Researcher: The target is flavodoxin from Companilactobacillus.

Target sequence: MVLKDSRGDQDIMAKKVLVAYYSWSGTTKRLAQQINSQVPGSTIFEIKVPDNTFSNDMNKTSDISKRQLANNDLPEVVEQVEKLNDYDLVLVGGPVWSGAISTPVMSFLNDIQGFSGQVAPVYTDAGSYDGYEASFKKSAGKLDVIKGFEGHQDLNAWLEQVTR

Starting minibinder sequence: GPDRERLEDLIEQMYNVKSHDEAKRLRAEVERVVAESDLPEDEQYRFIAEAARLTEAAKAFFA

Co-folded model of the target and the binder:
């Protein structure tokens, strides 16, 4: 899986990877679990918001997220990643909401702004991959954002590139 | 009647869809049930229009 890279022989054992995800419907959770299963030694982490932050109804959830954005009132992420700086790469999964990252993912990115490694978005079914990734990069601020993974792409090929 | 009850249930499910693909599948089922129903024509149009609107909302939100 992991190829030798130009950083030296110690890096052959691959980056230490965190697979963080927010899932409203379960779709992102399944994608995150798939990635975790294919990256030996990776840790999976659920980005959680308070119960009842969103509705089961898509229109109500859309309205809630729009209100959060309009009021600059992003949802609290209730648990924090332990030993974040032990990781080299954080994969951040989330649903595509109105072509952009979801508000829980925005909150998570704000919470990890001190992280010195790389981050990459993981998503599926975006109408525009470049649009989603631009939304992610905007929220990531000063984080080192690399090319993300969309769920219909070749996962093994992407993992070989980003875990190098 | 049973067709109306089925259609109302499908529309409720459409409010709770978790993806654009799910919305498209449920819309197709609404259209099939309407086509097989004896509902008044104005009710038929109402169900078709509502399912179409919900599918567009799902596209806007999930894509």
């Amino acid at each position: 899986m992991v190829l030798k890279d130009s950083r030296g022989d110690q890096d052959i054992m691959a980056k230490k990877v965190l697979v963080a995800y927010y899932s409203w419907s379960g779709t992102t959770k399944r994608l995150a679990q798939q990635i975790n299963s294919q990256v030996p030694g990776s840790t999976i982490f659920e980005i959680k918001v308070p119960d009842n932050t969103f509705s089961n109804d898509m229109n109500k959830t859309s309205d809630i997220s729009k209100r959060q954005l309009a009021n600059n009132d992003l949802p609290e992420v209730v648990e924090q990643v332990e030993k974040l700086n032990d990781y080299d790469l954080v994969l951040v999964g989330g649903p595509v909401w109105s072509g952009a990252i979801s508000t829980p993912v925005m909150s998570f990115l704000n919470d990890i702004q001190g992280f010195s490694g790389q981050v990459a978005p993981v998503y599926t079914d975006a109408g525009s991959y470049d649009g989603y990734e631009a939304s992610f990069k905007k929220s990531a601020g000063k984080l080192d954002v690399i090319k993300g993974f969309e769920g219909h792409q070749d996962l093994n090929a992407w993992l070989e590139q980003v875990t190098r | 009647g049973p067709d109306r009850e089925r259609l109302e249930d499908l529309i409720e499910q459409m409010y709770n869809v978790k993806s654009h693909d799910e919305a498209k599948r449920l819309r197709a089922e609404v259209e099939r049930v309407v086509a097989e129903s004896d509902l008044p024509e104005d009710e038929q149009y109402r169900f078709i229009a509502e399912a179409a609107r919900l599918t567009e909302a799902a596209k806007a939100f999930f894509a």

Modeller: Every structure here is a computed model, and every binding outcome is a prediction rather than a measurement.

Researcher: What does Phe62→Leu do, at the end of the binder's third helix?

Modeller: It comes out ahead in the prediction and becomes the running best. Both side chains rest against the target's Trp24 and Met58. Leucine keeps the hydrophobic character with less bulk, so it may fit more comfortably, though the contacts alone don't explain the gain.

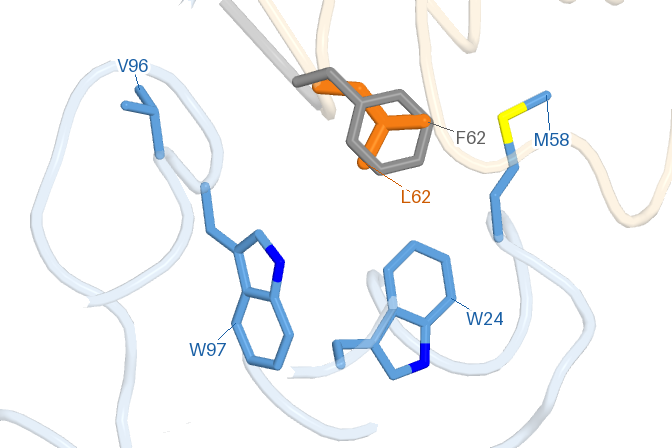
Phe62→Leu, with the old side chain in gray, the new one in orange, and target residues Trp24, Met58, Val96 and Trp97 in blue. The close-ups each come from a single predicted structure, whose polar contacts are dashed; the discussion ignores those that don't recur across predictions.

Researcher: What about Asn16→Ile, in the first helix?

Modeller: The prediction is essentially unchanged, so the binder keeps Asn16. Asparagine only grazes the target's Asn56 and Asp57, while isoleucine settles against Asn56. A purely nonpolar side chain may have little to gain on this polar loop.

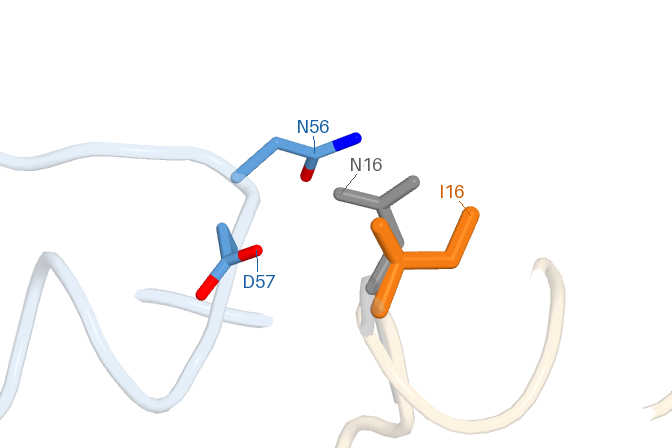
Asn16→Ile beside the target's Asn56 and Asp57.

Researcher: How does Leu62→Gln fare?

Modeller: It falls far behind in the prediction. Leucine lies against the target's Trp24 and Met58, whereas the glutamine candidate has no reliable placement on the target. I infer that a polar amide is a poor partner for those hydrophobic side chains.

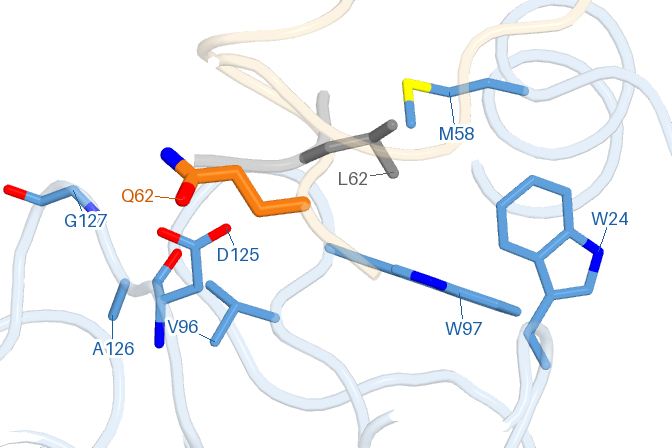
Leu62→Gln with target residues including Trp24, Met58, Trp97 and Asp125.

Researcher: And Ile48→Leu, earlier in the third helix?

Modeller: It is computed to be about neutral and isn't carried forward. Neither side chain makes a lasting contact with the target, and exchanging similar hydrophobic residues away from the interface plausibly changes little.

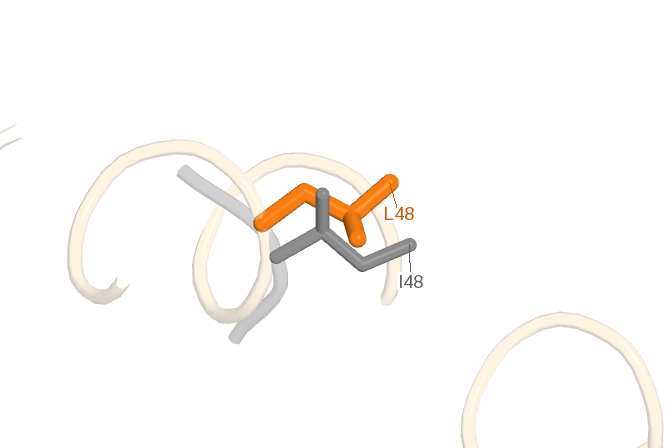
Ile48→Leu, with no target residue near enough to draw.

Researcher: What happens with Asn16→Ile + Phe61→Ala?

Modeller: By the model, this candidate is far less likely to bind, and its position on the target is uncertain. In the running best, Phe61 on the third helix nestles against the target's Thr61, Ser62 and Trp97, and forms a backbone-to-backbone hydrogen bond with Ser98. Alanine removes the whole ring. Since Asn16→Ile alone is neutral, the missing ring is the likelier cause, though this pair doesn't isolate it.

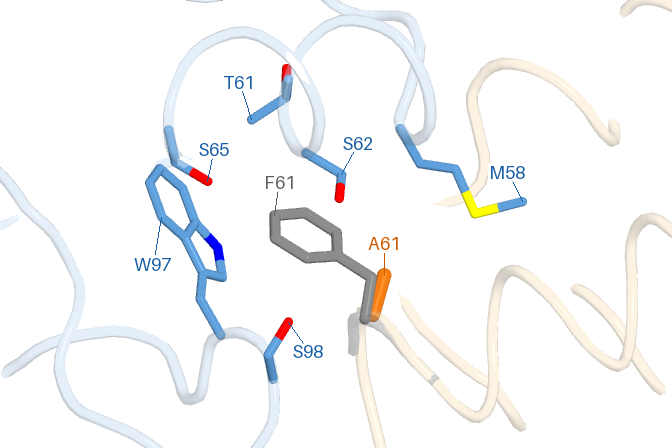
Phe61→Ala laid onto the earlier design's pose, near target residues including Thr61, Ser62, Trp97 and Ser98.

Researcher: What does Leu62→Ser give?

Modeller: It is computed to be strongly unfavorable, with no trustworthy bound arrangement. Serine is both short and polar, so it probably cannot replace leucine's hydrophobic contact with the target's Trp24 and Met58. Leu62 stays.

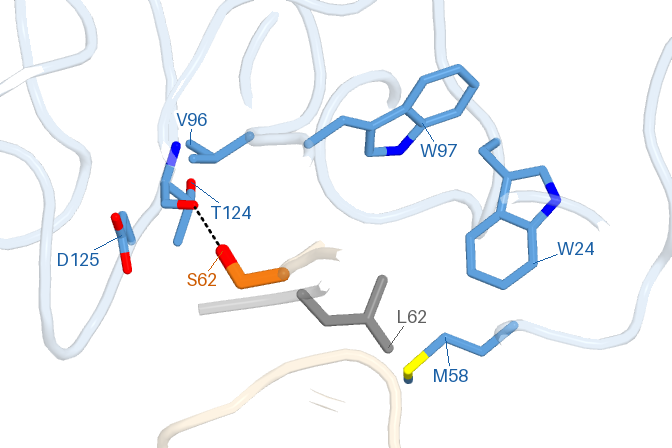
Leu62→Ser with target residues including Trp24, Met58, Val96 and Trp97.

Researcher: How about Tyr15→Arg, in the first helix?

Modeller: The model rates it more likely to bind, and Arg15 joins Leu62 in the running best. Tyrosine and arginine both make a main-chain hydrogen bond to the backbone of the target's Met58, so that contact doesn't explain the difference. The positive charge may suit the target's nearby Asp57, although no salt bridge appears in this candidate.

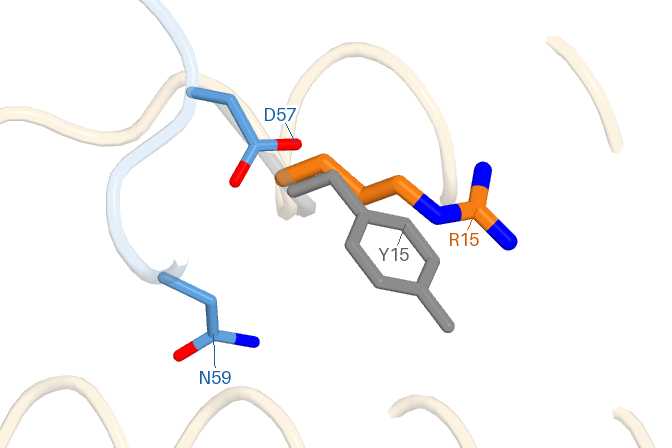
Tyr15→Arg beside the target's Asp57 and Asn59.

Researcher: What is the outcome for Asn16→Val + Leu62→Phe?

Modeller: The pair lands far behind the running best in the prediction. Val16 leans on the target's Asn56, which asparagine only brushes, and Phe62 meets the same Trp24 and Met58 as leucine. The binder's Leu54 and Phe61 also gain contact with target Met58, and its Ala63 gains a backbone hydrogen bond with target Gly99. These added contacts don't account for the loss. Undoing the earlier gain at position 62 probably contributes, but valine's share is unknown.

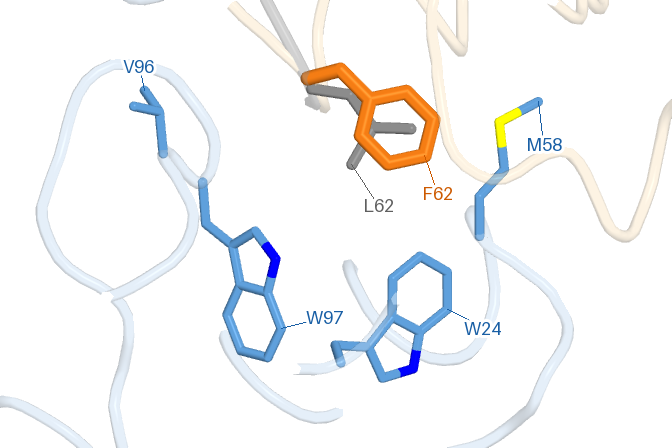
Leu62→Phe among the target's Trp24, Met58, Val96 and Trp97.

Researcher: And Phe61→Asn?

Modeller: Binding is predicted to be much less likely, and the model cannot place the binder with confidence. A small polar amide presumably fails to cover the surface that the phenyl ring occupies against the target's Thr61, Ser62 and Trp97.

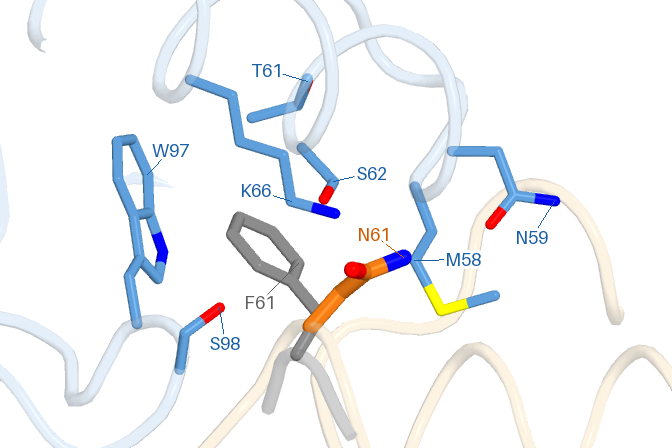
Phe61→Asn laid onto the earlier design's pose, near target residues including Thr61, Ser62 and Trp97.

Researcher: What about Lys18→Val, in the loop after the first helix?

Modeller: The computed effect is highly unfavorable, so Lys18 stays. Lysine lies along the target's Trp24 and Ser25 and donates a hydrogen bond to the backbone of Asn56. Valine retains only the Ser25 contact. Its short, branched side chain lacks lysine's reach and amino group, and may also suit the loop's shape less well.

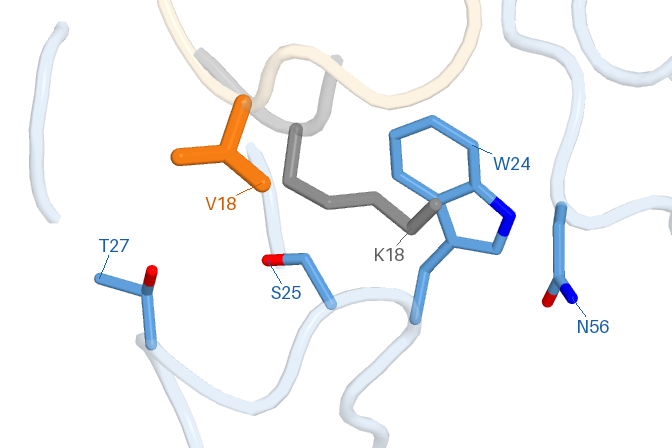
Lys18→Val with the target's Trp24, Ser25, Thr27 and Asn56.

Researcher: How does Leu62→Met compare?

Modeller: It trails by a wide margin in the prediction. Methionine still touches the target's Trp24 and Met58, and the binder's Leu54 gains contact with Met58, so the contacts offer no clear reason. Hydrophobicity alone seems insufficient here. Leucine's compact, branched shape may fit better than a longer, more flexible chain.

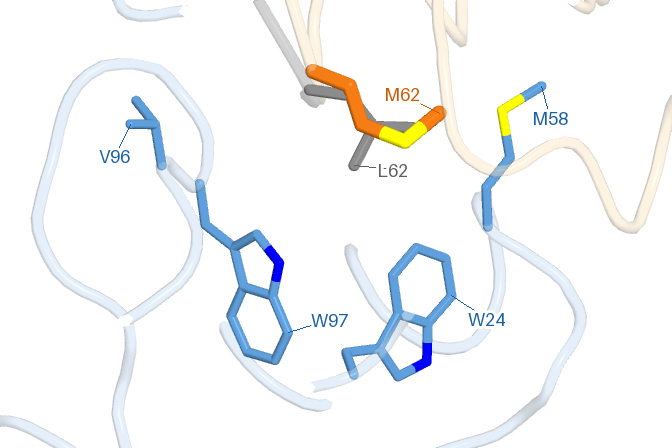
Leu62→Met among the target's Trp24, Met58, Val96 and Trp97.

Researcher: What comes of Asn16→Tyr + Leu54→Phe, in the first and third helices?

Modeller: This candidate comes out far ahead in the prediction, and both mutations enter the running best. Tyr16 lies against the target's Asn56 and Asp57, which asparagine hardly reaches. Phe54, like the leucine before it, only skims the target's Met58 and Asn59.

Nearby, the binder's Arg15 gains a salt bridge with target Asp57, while also approaching the like-charged Lys60. The binder's Lys18 loses its contact with target Trp24 and its hydrogen bond to Asn56. Tyrosine's broad ring and the new salt bridge may outweigh those costs, but neither mutation is tested alone, so the credit belongs to the pair.

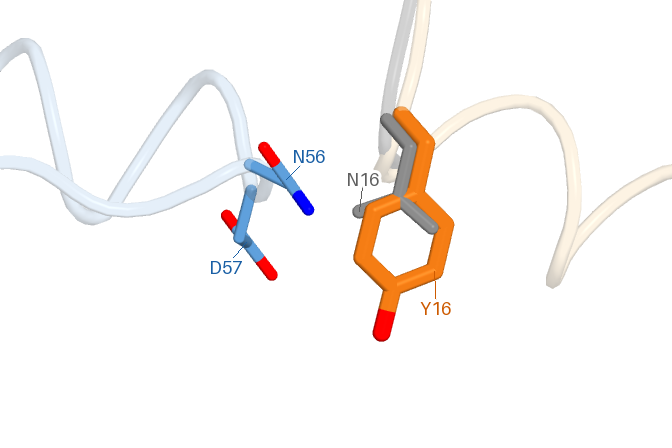
Asn16→Tyr beside the target's Asn56 and Asp57.

Researcher: What does Phe61→Tyr do?

Modeller: It makes binding far less likely, by the model, and leaves no dependable pose. Tyrosine adds only a hydroxyl to the ring that sits against the target's Thr61, Ser62 and Trp97. The site may lack room for that group, or a hydrogen-bond partner to compensate for burying it.

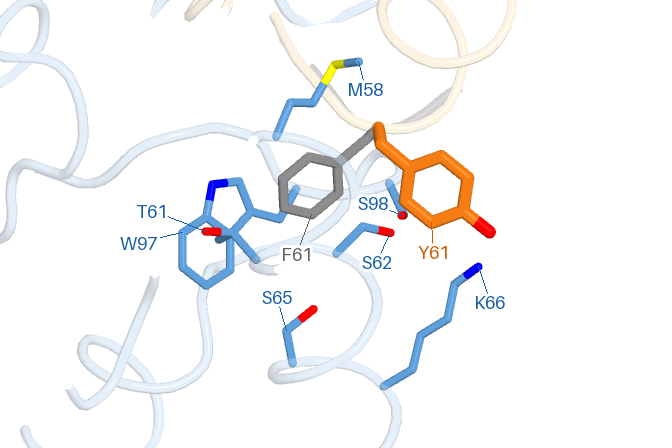
Phe61→Tyr laid onto the earlier design's pose, near target residues including Thr61, Ser62, Ser65 and Trp97.

Researcher: And Asp21→Glu, in the second helix?

Modeller: The two come out about level in the prediction, and Asp21 remains. Although it sits near the target's like-charged Asp125 in the starting design, it has no persistent target contact in the running best. Glutamate keeps the charge and makes none either.

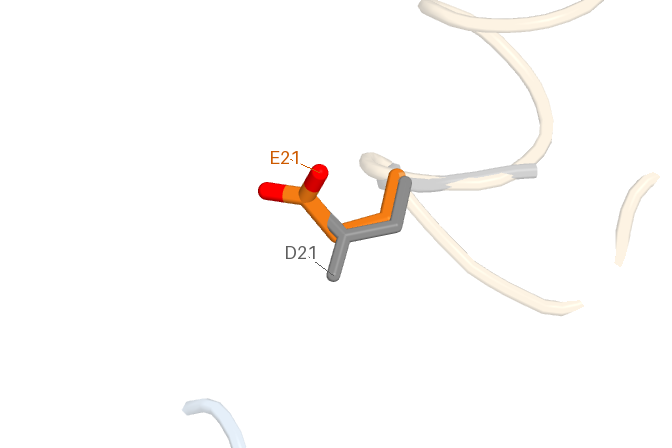
Asp21→Glu, with no target residue close enough to show.

Researcher: What about Phe61→Ala by itself?

Modeller: It is computed to be very unfavorable, and the binder's placement becomes unreliable. This isolates the loss of the ring that meets the target's Thr61, Ser62 and Trp97. Alanine could in principle keep the backbone hydrogen bond to target Ser98, which suggests that the side chain is what anchors this position.

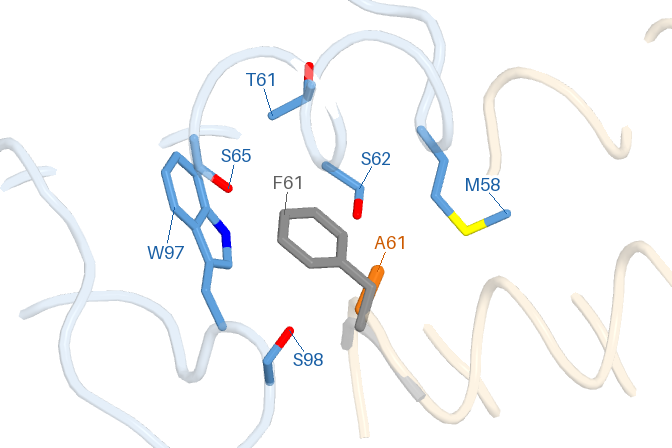
Phe61→Ala laid onto the earlier design's pose, with target residues including Met58, Thr61, Ser62 and Trp97.

Researcher: How does Ala57→Val fare, in the third helix?

Modeller: It comes out behind in the prediction and is dropped. Alanine scarcely meets the target's Met58 and Asn59, while valine presses against Met58. The extra bulk may crowd that residue, and valine is also less suited to a helix than alanine.

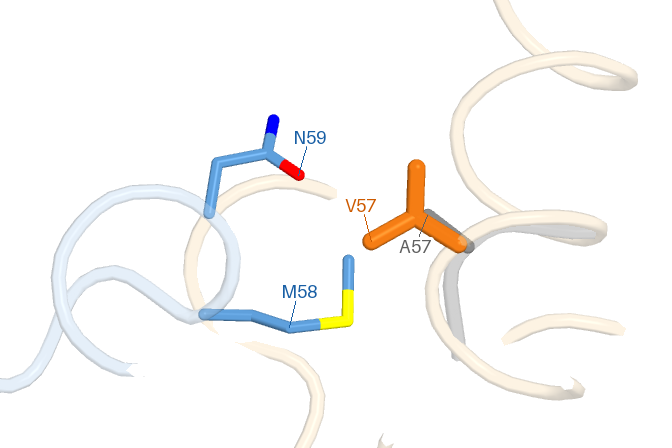
Ala57→Val beside the target's Met58 and Asn59.

Researcher: What happens with Tyr16→Arg?

Modeller: The model finds it less likely to bind, so Tyr16 is kept. Arginine still touches the target's Asn56 but loses tyrosine's contact with Asp57, despite having the complementary charge. The binder's Arg15 is no longer close to target Lys60, but any relief from repulsion seems insufficient. This suggests that the ring's coverage of the loop is useful.

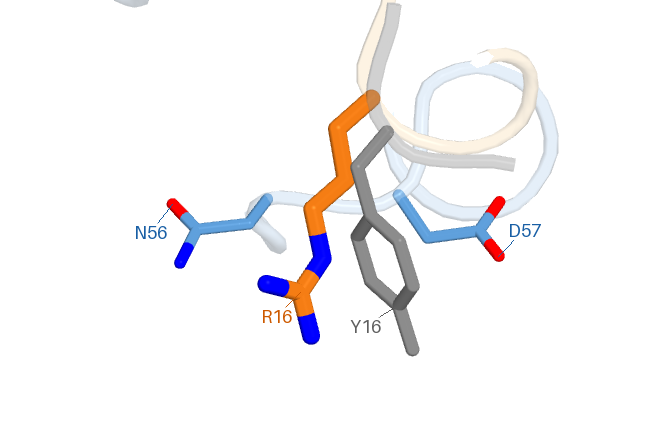
Tyr16→Arg beside the target's Asn56 and Asp57.

Researcher: And Arg15→Trp?

Modeller: The prediction puts it far behind the running best. The backbone hydrogen bond to the target's Met58 survives, but the salt bridge with Asp57 disappears, as does the like-charge pairing with Lys60. I infer that the attraction is worth more than the repulsion costs, though tryptophan's bulk may also matter.

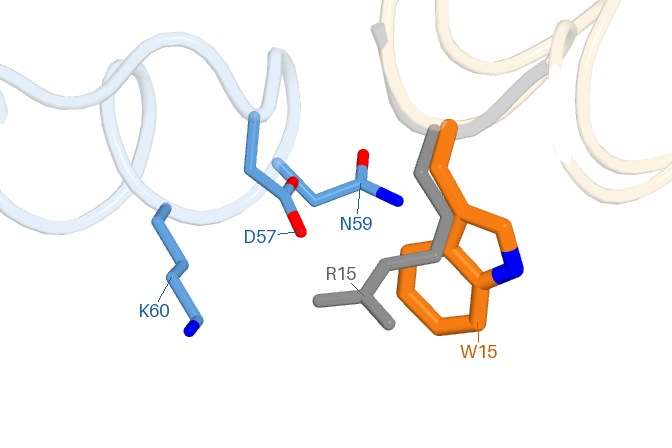
Arg15→Trp with the target's Asp57, Asn59 and Lys60.

Researcher: Which design is best overall?

Modeller: The one carrying Tyr15→Arg + Asn16→Tyr + Leu54→Phe + Phe62→Leu. It comes out far ahead of the start in the prediction, with a confidently modelled interface.

Final sequence: GPDRERLEDLIEQMRYVKSHDEAKRLRAEVERVVAESDLPEDEQYRFIAEAARFTEAAKAFLA

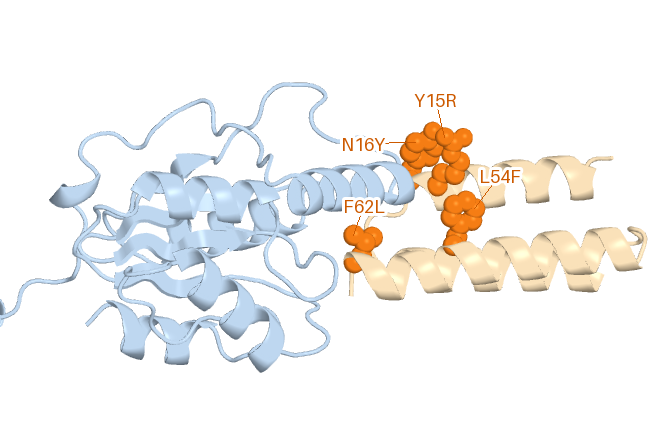
The whole final complex, with the target in pale blue, the binder in pale orange, and side chains that differ from the start as orange spheres.

Researcher: What does this target want from a binder?

Modeller: The predictions favor a closely fitted hydrophobic pair on the binder: Phe61 against the target's Thr61, Ser62 and Trp97, and Leu62 against its Trp24 and Met58. The binder's Val17 and Ala58 also touch Met58, though neither is varied. Backbone hydrogen bonds link binder positions 15 and 61 to target Met58 and Ser98, respectively.

On the polar side, they favor arginine at binder position 15 to pair with target Asp57, tyrosine at 16 to cover Asn56 and Asp57, and lysine over valine at 18, beside target Ser25. The binder's Phe54 arrives together with Tyr16, so its own value is unresolved.

By the model, the things to avoid on the binder are small or polar residues at 61 and 62, even tyrosine at 61, methionine or phenylalanine in place of Leu62, large aromatics at 15, and valine at 57. At these positions, the predictions reward suitable shape and chemistry more than added contacts.